# A minibinder on the face of a cupin barrel

The surface this binder covers is a stretch of beta strands, rich in leucines and aromatic side chains and bordered by charged residues. It belongs to a Cupin 2 conserved barrel domain-containing protein from Kitasatospora, and the 67-residue minibinder lays two helices across it.

Target sequence: MIVTTASAAAMTVVGPGSERTRVSCLARRDLVTADCESFEHLRLSPGGTHHRAGRPETEAAWYVLRGPVVAEQRPGRAQYLADAGDLLLVPASQNLDLTAGPLGAELLCLTLGAAPAPHRRPLPRRRTRP

Starting binder: GRVRLTARKRPNLSPSMFALEVAIRYLAVYYENGSRRSDEAIFAEALEVYREVRRSGAPEVTVDIDV

A model of the two together, with the target as the first chain:
């Protein structure tokens, strides 16, 4: 049984200028190369904004618990009006901007490394015999 | 309760993106149903789902979730 203290230990307020975004890191696990395996809960105040920079080899999924929220991909400027139950899949290196509607918004974010690393087979011995 | 999560891989989704979709939907089921389980335990289970979906390469997944 894995007992977590993540919800008690990890509260991060992140906001480049809005400061009305509450980010709670619910769980985190180290990876060999990425160090960025996390599950976060975000609460945006009315009209609140949140920016998430894309990272190499890191993919993210965003799930809207309560909307509406405007999601804007950068580069490319694709926009999507998301509401409760909608899912946003963000490829590696893609920036995402979120803007909450007049009642705020609430989201979950899962961030994982994109590299194909089978955790069940940590040592491919036959490949390491040069 | 029981919740059935079904997901089908869309064309042009990478195996990792599909696995990520299944994992976040798994987490969302727990979160929306008010689970009394710890966030870390639910996260660990979602990571196992991610690994299995990614490893299998299955184009369609059904997971029964006991909430």
């Amino acid at each position: 049984m894995i007992v977590t203290t993540a919800s008690a230990a990890a509260m991060t307020v992140v906001g480049p200028g809005s400061e009305r975004t509450r980010v709670s890191c619910l769980a985190r696990r180290d990876l060999v190369t990425a160090d960025c395996e996390s599950f976060e809960h975000l609460r945006l105040s009315p009209g609140g904004t949140h920016h998430r920079a894309g990272r190499p080899e890191t993919e993210a999924a965003w799930y809207v618990l309560r909307g509406p929220v405007v999601a804007e991909q950068r580069p490319g400027r694709a926009q999507y009006l998301a509401d409760a139950g909608d899912l946003l899949l963000v490829p590696a290196s893609q920036n995402l901007d979120l803007t909450a509607g007049p009642l705020g918004a609430e989201l979950l974010c899962l961030t994982l490394g994109a590299a194909p690393a089978p955790h069940r087979r940590p040592l491919p011995r036959r490949r390491t015999r040069p | 309760g029981r919740v059935r999560l079904t997901a089908r891989k869309r064309p042009n989704l990478s195996p990792s993106m599909f696995a990520l979709e299944v994992a976040i939907r798994y987490l969302a089921v727990y979160y929306e149903n008010g689970s009394r389980r710890s966030d870390e335990a639910i996260f660990a289970e979602a990571l196992e789902v991610y690994r299995e979906v990614r490893r299998s390469g299955a184009p369609e997944v059904t997971v029964d979730i006991d909430v």

All structures and effects here come from computation, not from experiment. Each trial makes substitutions in the template, meaning the best design so far, and is compared with it.

## The first helix on the strands

Would the L20R variant be expected to bind better or worse than the template? Far worse. The binder's Leu20 sits against target Glu59, Ala60, Ala61, Leu110 and Leu112, and with arginine no reliable complex emerges. Despite the nearby glutamate, this mostly nonpolar site probably cannot bury a long, charged side chain.

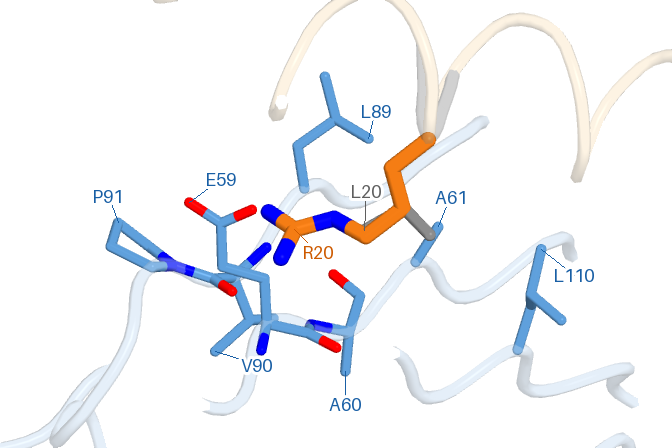
L20R laid onto the template's pose, with the old side chain gray, the new one orange and target residues, including Glu59, Ala61 and Leu110, blue. The close-ups each come from a single predicted structure, whose polar contacts are dashed; the description keeps to bonds found in a majority of the models.

Is predicted binding lost with A28M? Yes, it declines. The binder's Ala28 touches target Tyr63, and methionine reaches Leu108 as well. However, binder Tyr31 comes away from target His41 and Leu65, and binder Glu32 stops packing against Tyr63. The larger residue seems to gain its contact at its neighbors' expense.

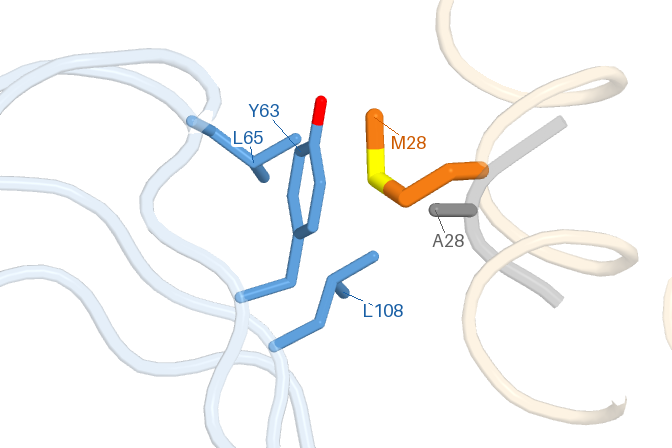
A28M beside target Tyr63, Leu65 and Leu108.

Should M17N be considered a gain-of-binding variant? No, a large loss is predicted. The binder's Met17 spans target Glu59, Leu89, Val90 and Pro91, whereas asparagine only grazes Glu59. The binder shifts, and its second helix loses contacts with target Arg28, Arg29 and Leu112. A short polar amide is probably poor cover for this greasy patch.

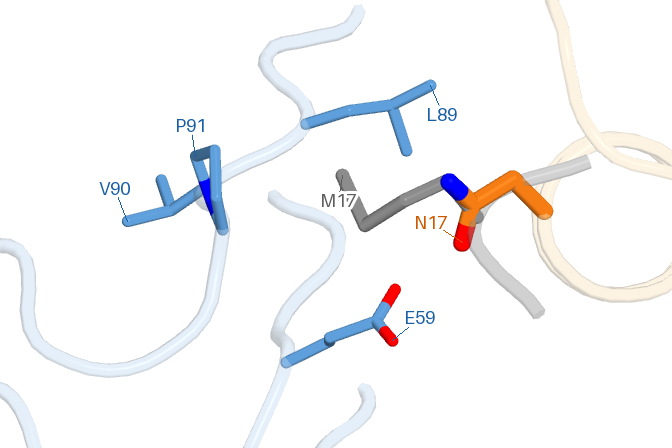
M17N with target Glu59, Leu89, Val90 and Pro91.

Does M17S render the binder less effective? Yes, in the model. Serine just brushes target Glu59 and Leu89, and the binder moves, bringing its Glu32 against target Leu65. Lost nonpolar packing is again the likely cost. Yet the smaller serine does less harm than asparagine, so size cannot be the whole explanation.

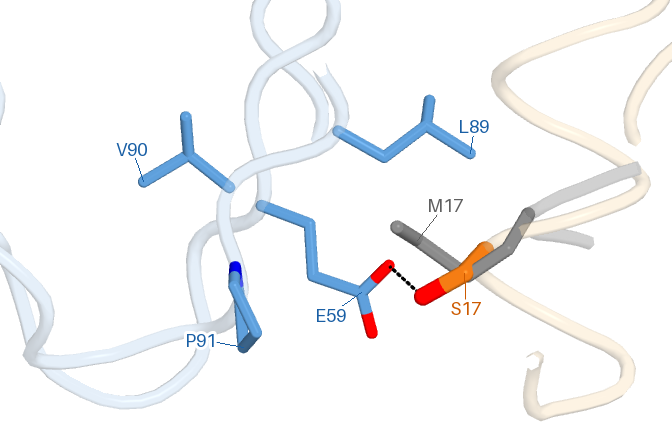
M17S with target Glu59, Leu89, Val90 and Pro91.

## Across both helices

Is the computed effect of D39L on affinity positive, negative or null? Essentially null, so the template stays. On the second helix, leucine meets target Leu26 just as aspartate does. Elsewhere, binder Glu32 gains target Leu65 while binder Phe43 loses target Leu110, changes that may cancel out.

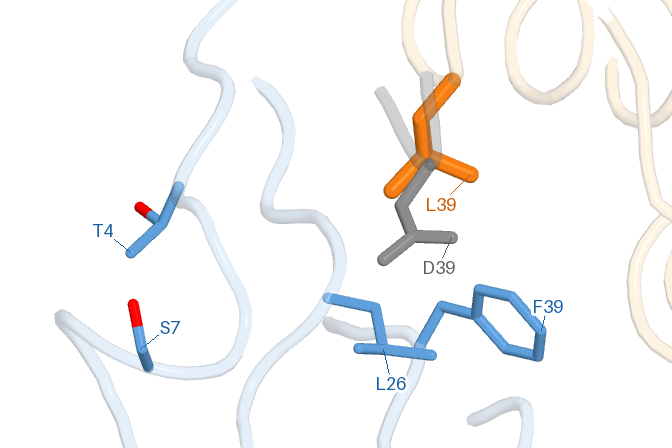
D39L near target Thr4, Ser7, Leu26 and Phe39.

Does I24Y/E32Y/A41R give better predicted affinity than the template has? No, far poorer. The binder's Ile24 nestles among target Ala61, Tyr63, Leu87 and Leu110, its Glu32 hydrogen-bonds to Tyr63, and its Ala41 has no steady contact. The variant cannot be placed with confidence. Crowding at position 24 and loss of the hydrogen bond are plausible causes, but neither is tested alone.

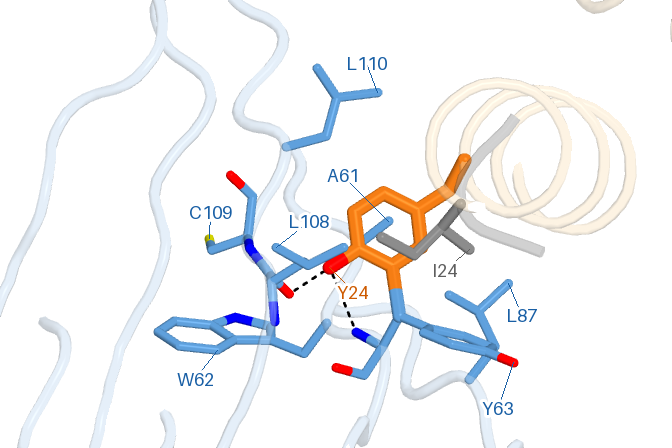
I24Y among target Ala61, Tyr63, Leu87 and Leu110.

Would L13F/L27V/F43K bind better or worse than the template? Far worse, by prediction. In the template, Leu13 touches target Leu89, Leu27 touches target Phe39 and Leu110, and Phe43 covers target Ala27, Arg28, Arg29, Ser38, Phe39 and Leu110. The variant finds no convincing fit. Trading a ring for a positive charge beside two arginines looks costly, though the other substitutions may share the blame.

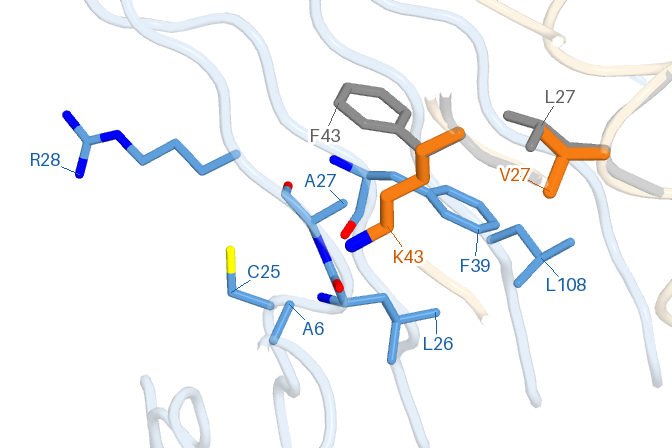
F43K and L27V laid onto the template's pose, near target Leu26, Ala27, Arg28 and Phe39.

Is binding lost with F43Y? No, a gain is predicted, and this variant becomes the template. Tyrosine touches the same target residues as phenylalanine, while the binder settles into a shifted position. Keeping the ring and adding a hydroxyl may suit a site that is partly nonpolar and partly polar, but no new hydrogen bond appears to explain the gain.

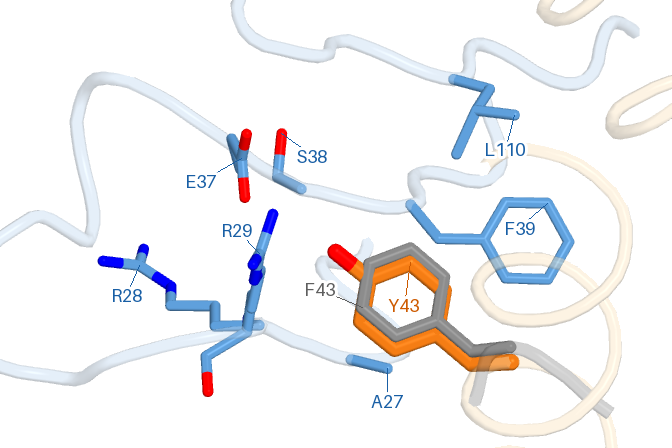
F43Y against target Ala27, Arg28, Arg29, Ser38, Phe39 and Leu110.

## The patch around target Glu59 and Leu89

Should L20M count as a gain-of-binding variant? No, modelled binding falls sharply. Methionine keeps leucine's target partners, but the binder moves: its Tyr43 leaves target Arg28, and its Arg54 loses a hydrogen bond to the backbone of target Ala114. Hydrophobicity alone seems insufficient here, and leucine's compact, branched shape may help seat both helices.

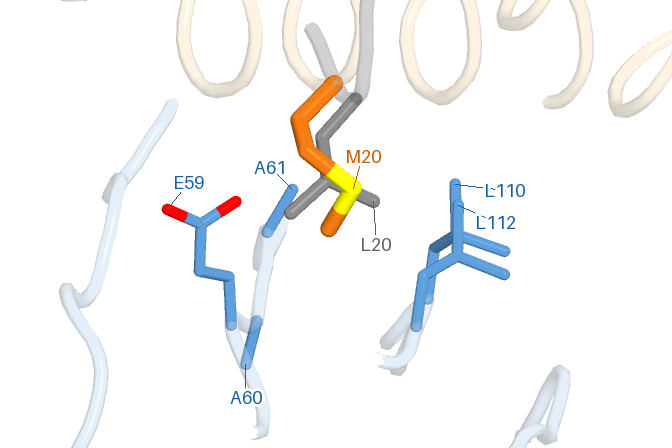
L20M with target Glu59, Ala60, Ala61, Leu110 and Leu112.

Does N12F/M17F/A28Y render the binder less effective? Yes, it is predicted to be much less effective. The binder's Asn12 is a loop residue without a steady partner, while its Met17 lies on target Glu59, Leu89 and Val90 and its Ala28 on target Tyr63. With three new rings, no dependable complex forms. Excess bulk at position 28 would agree with A28M, although the effects cannot be separated.

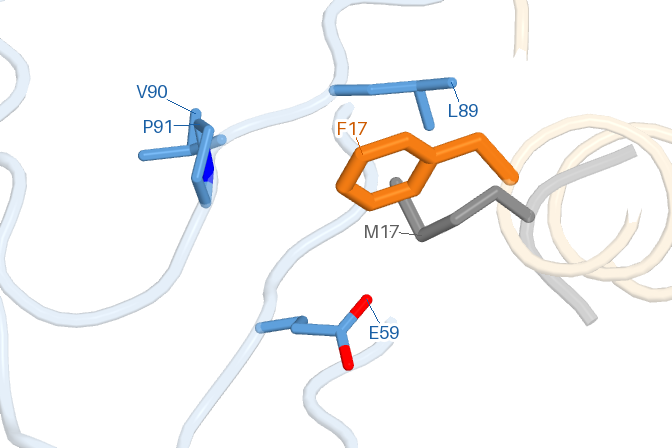
M17F beside target Glu59, Leu89, Val90 and Pro91.

Is the expected effect of L20M/R36E/R37E on affinity positive, negative or null? Strongly negative. The binder's loop residues Arg36 and Arg37 make no lasting target contact, and reversing their charges fails to rescue methionine in the site Leu20 fills. The variant has no well-defined placement. L20M is already damaging alone, so the role of the glutamates remains unclear.

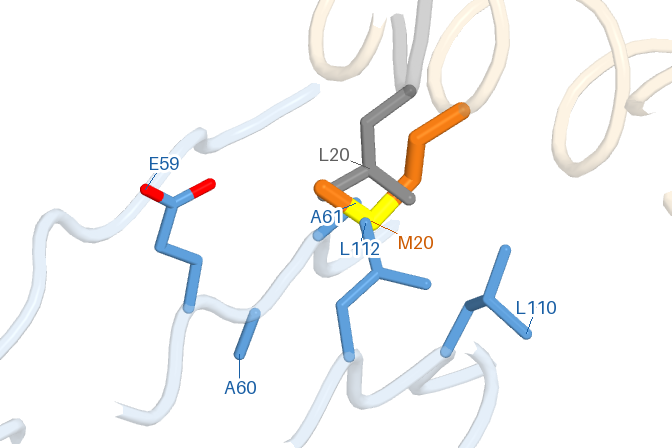
L20M, from the triple variant, with target Glu59, Ala61, Leu110 and Leu112.

Does M17L/V29I/D39M give better affinity than the template has? Yes, predicted affinity improves, and all three substitutions carry forward. Binder Leu17 touches target Glu59 and Pro91, giving up Leu89 and Val90, while position 29 still has no steady contact. Binder Met39 keeps target Leu26 and adds target Phe39, and binder Glu32 gains target Leu65. Wider nonpolar coverage at position 39 may help, but no single substitution can be credited.

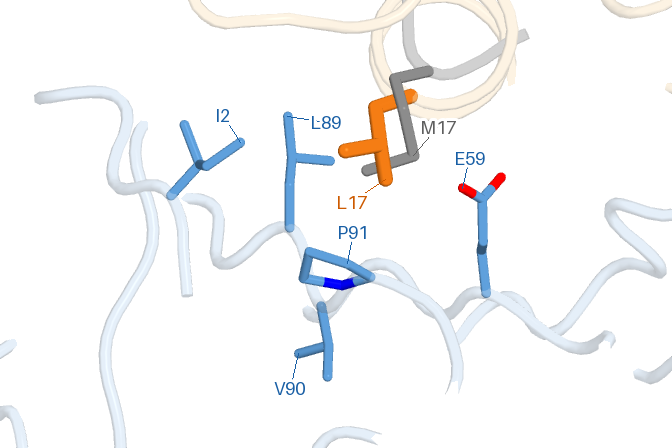
M17L near target Glu59, Leu89, Val90 and Pro91.

Would L13F bind better or worse than this template? The prediction is far worse. In the loop before the first helix, phenylalanine meets target Leu89 as leucine does, but the binder is displaced. Its Ile24 loses target Trp62, and its Arg54 loses a hydrogen bond to the backbone of target Gly113. The ring may fit only by disturbing the rest of the interface.

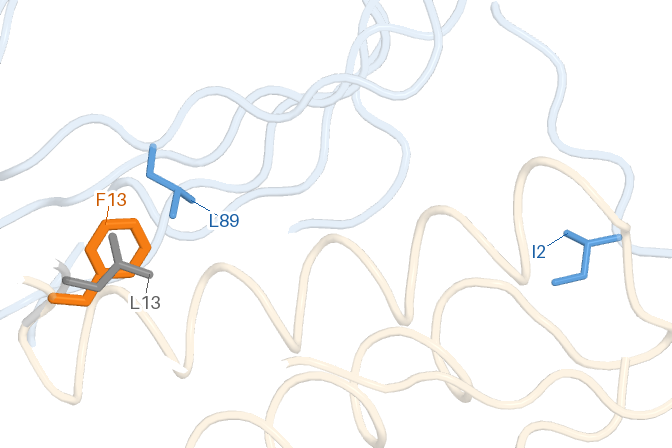
L13F beside target Ile2 and Leu89.

## The rim and the binder's second strand

Is binding lost with D64L? No, computed binding is preserved, and the template is unchanged. The binder's Asp64, on its second strand, only skims target Thr128, and leucine has no steady partner. So peripheral a position probably contributes little. Binder Arg54 again loses its bond to target Gly113, suggesting that this loss alone does not explain L13F.

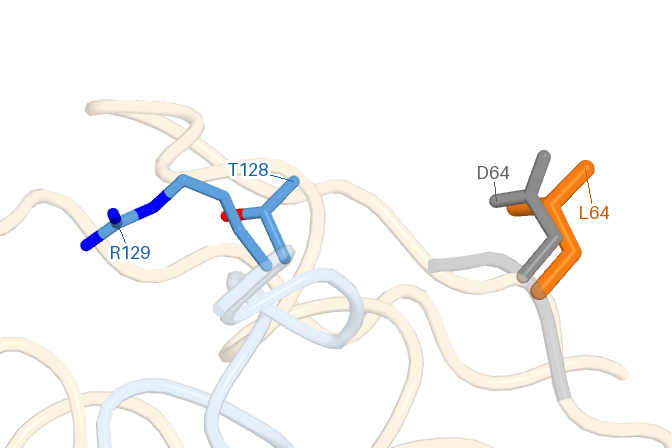
D64L near target Thr128 and Arg129.

Should M39L/R51L/V61A be considered a gain-of-binding variant? No, it is predicted to lose binding. Binder Leu39 holds target Phe39 but not Leu26. Replacing binder Arg51 removes a like charge near target Arg29 and trades target Leu123 for Leu31, while position 61 stays off the interface. As the binder shifts, its Ile24 gains target Leu108, its Tyr31 loses Leu26, and its Arg54 loses the Gly113 bond. Uncovering Leu26 may outweigh any relief of repulsion.

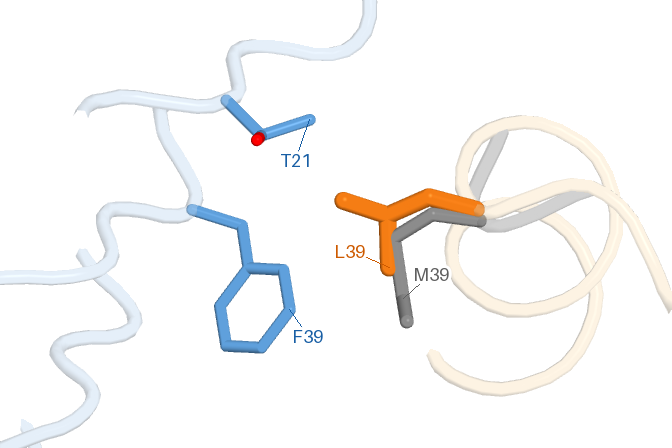
M39L near target Thr21 and Phe39, with the template laid onto the new pose.

Does R10T/D64Y/D66Y render the binder less effective? No, it is modelled as about equally effective, and the template stays. Of these loop and strand residues, only Asp64 reaches the target, faintly, and none of the replacements makes steady contact. The added rings presumably have nothing to rest against.

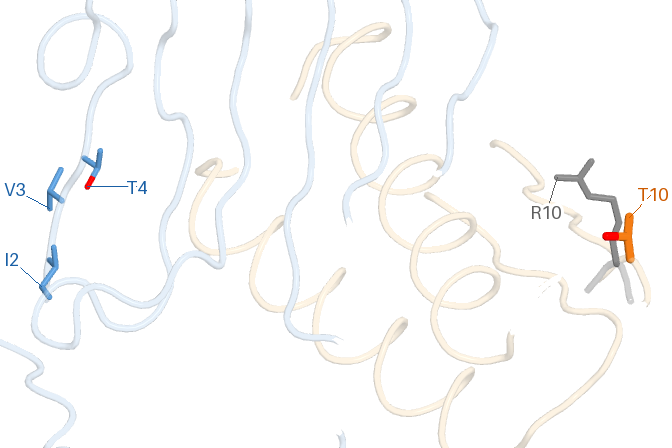
R10T near target Ile2, Val3 and Thr4.

Is the predicted effect of Y31D/Y50M/D64Q on affinity positive, negative or null? Strongly negative. The binder's Tyr31 lies against target Leu26, Leu65 and Leu108 and hydrogen-bonds to His41. Its Tyr50 rests on target Leu112 and bonds to the Gly113 backbone. The variant yields no trustworthy complex. Because position 64 tolerates other substitutions, losing one or both tyrosines is the likelier cause.

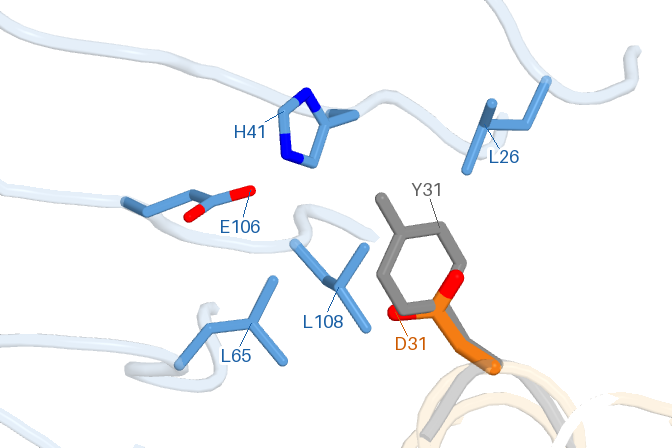
Y31D laid onto the template's pose, among target Leu26, His41, Leu65, Glu106 and Leu108.

## The whole interface

The best design carries M17L/V29I/D39M/F43Y and is predicted to bind far better than the starting binder.

Final sequence: GRVRLTARKRPNLSPSLFALEVAIRYLAIYYENGSRRSMEAIYAEALEVYREVRRSGAPEVTVDIDV

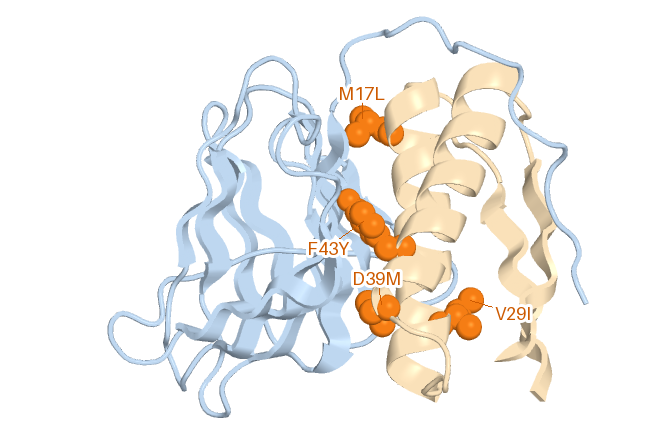
The final complex, with the target pale blue, the binder pale orange and the side chains that differ from the start as orange spheres.

The predictions favor closely fitted nonpolar side chains in and just before the binder's first helix: leucine at 13 and 20, leucine or methionine at 17, Ile24, Leu27 and a small alanine at 28. On the second helix they favor tyrosine at 43, the only gain isolated, and methionine at 39 as part of a combined change. Around this core, binder Ser16, Tyr31 and Glu32 hydrogen-bond to target Glu59, His41 and Tyr63 respectively, while binder Tyr50 and Arg54 bond to the target backbone at Gly113 and Ala114.

They disfavor arginine or even methionine at 20, short polar residues at 17, and extra bulk at 13 or 28. Hydrophobic residues added at 64 and 66 bring no predicted benefit. On this surface, a favorable side chain fills its own site while letting both helices stay seated.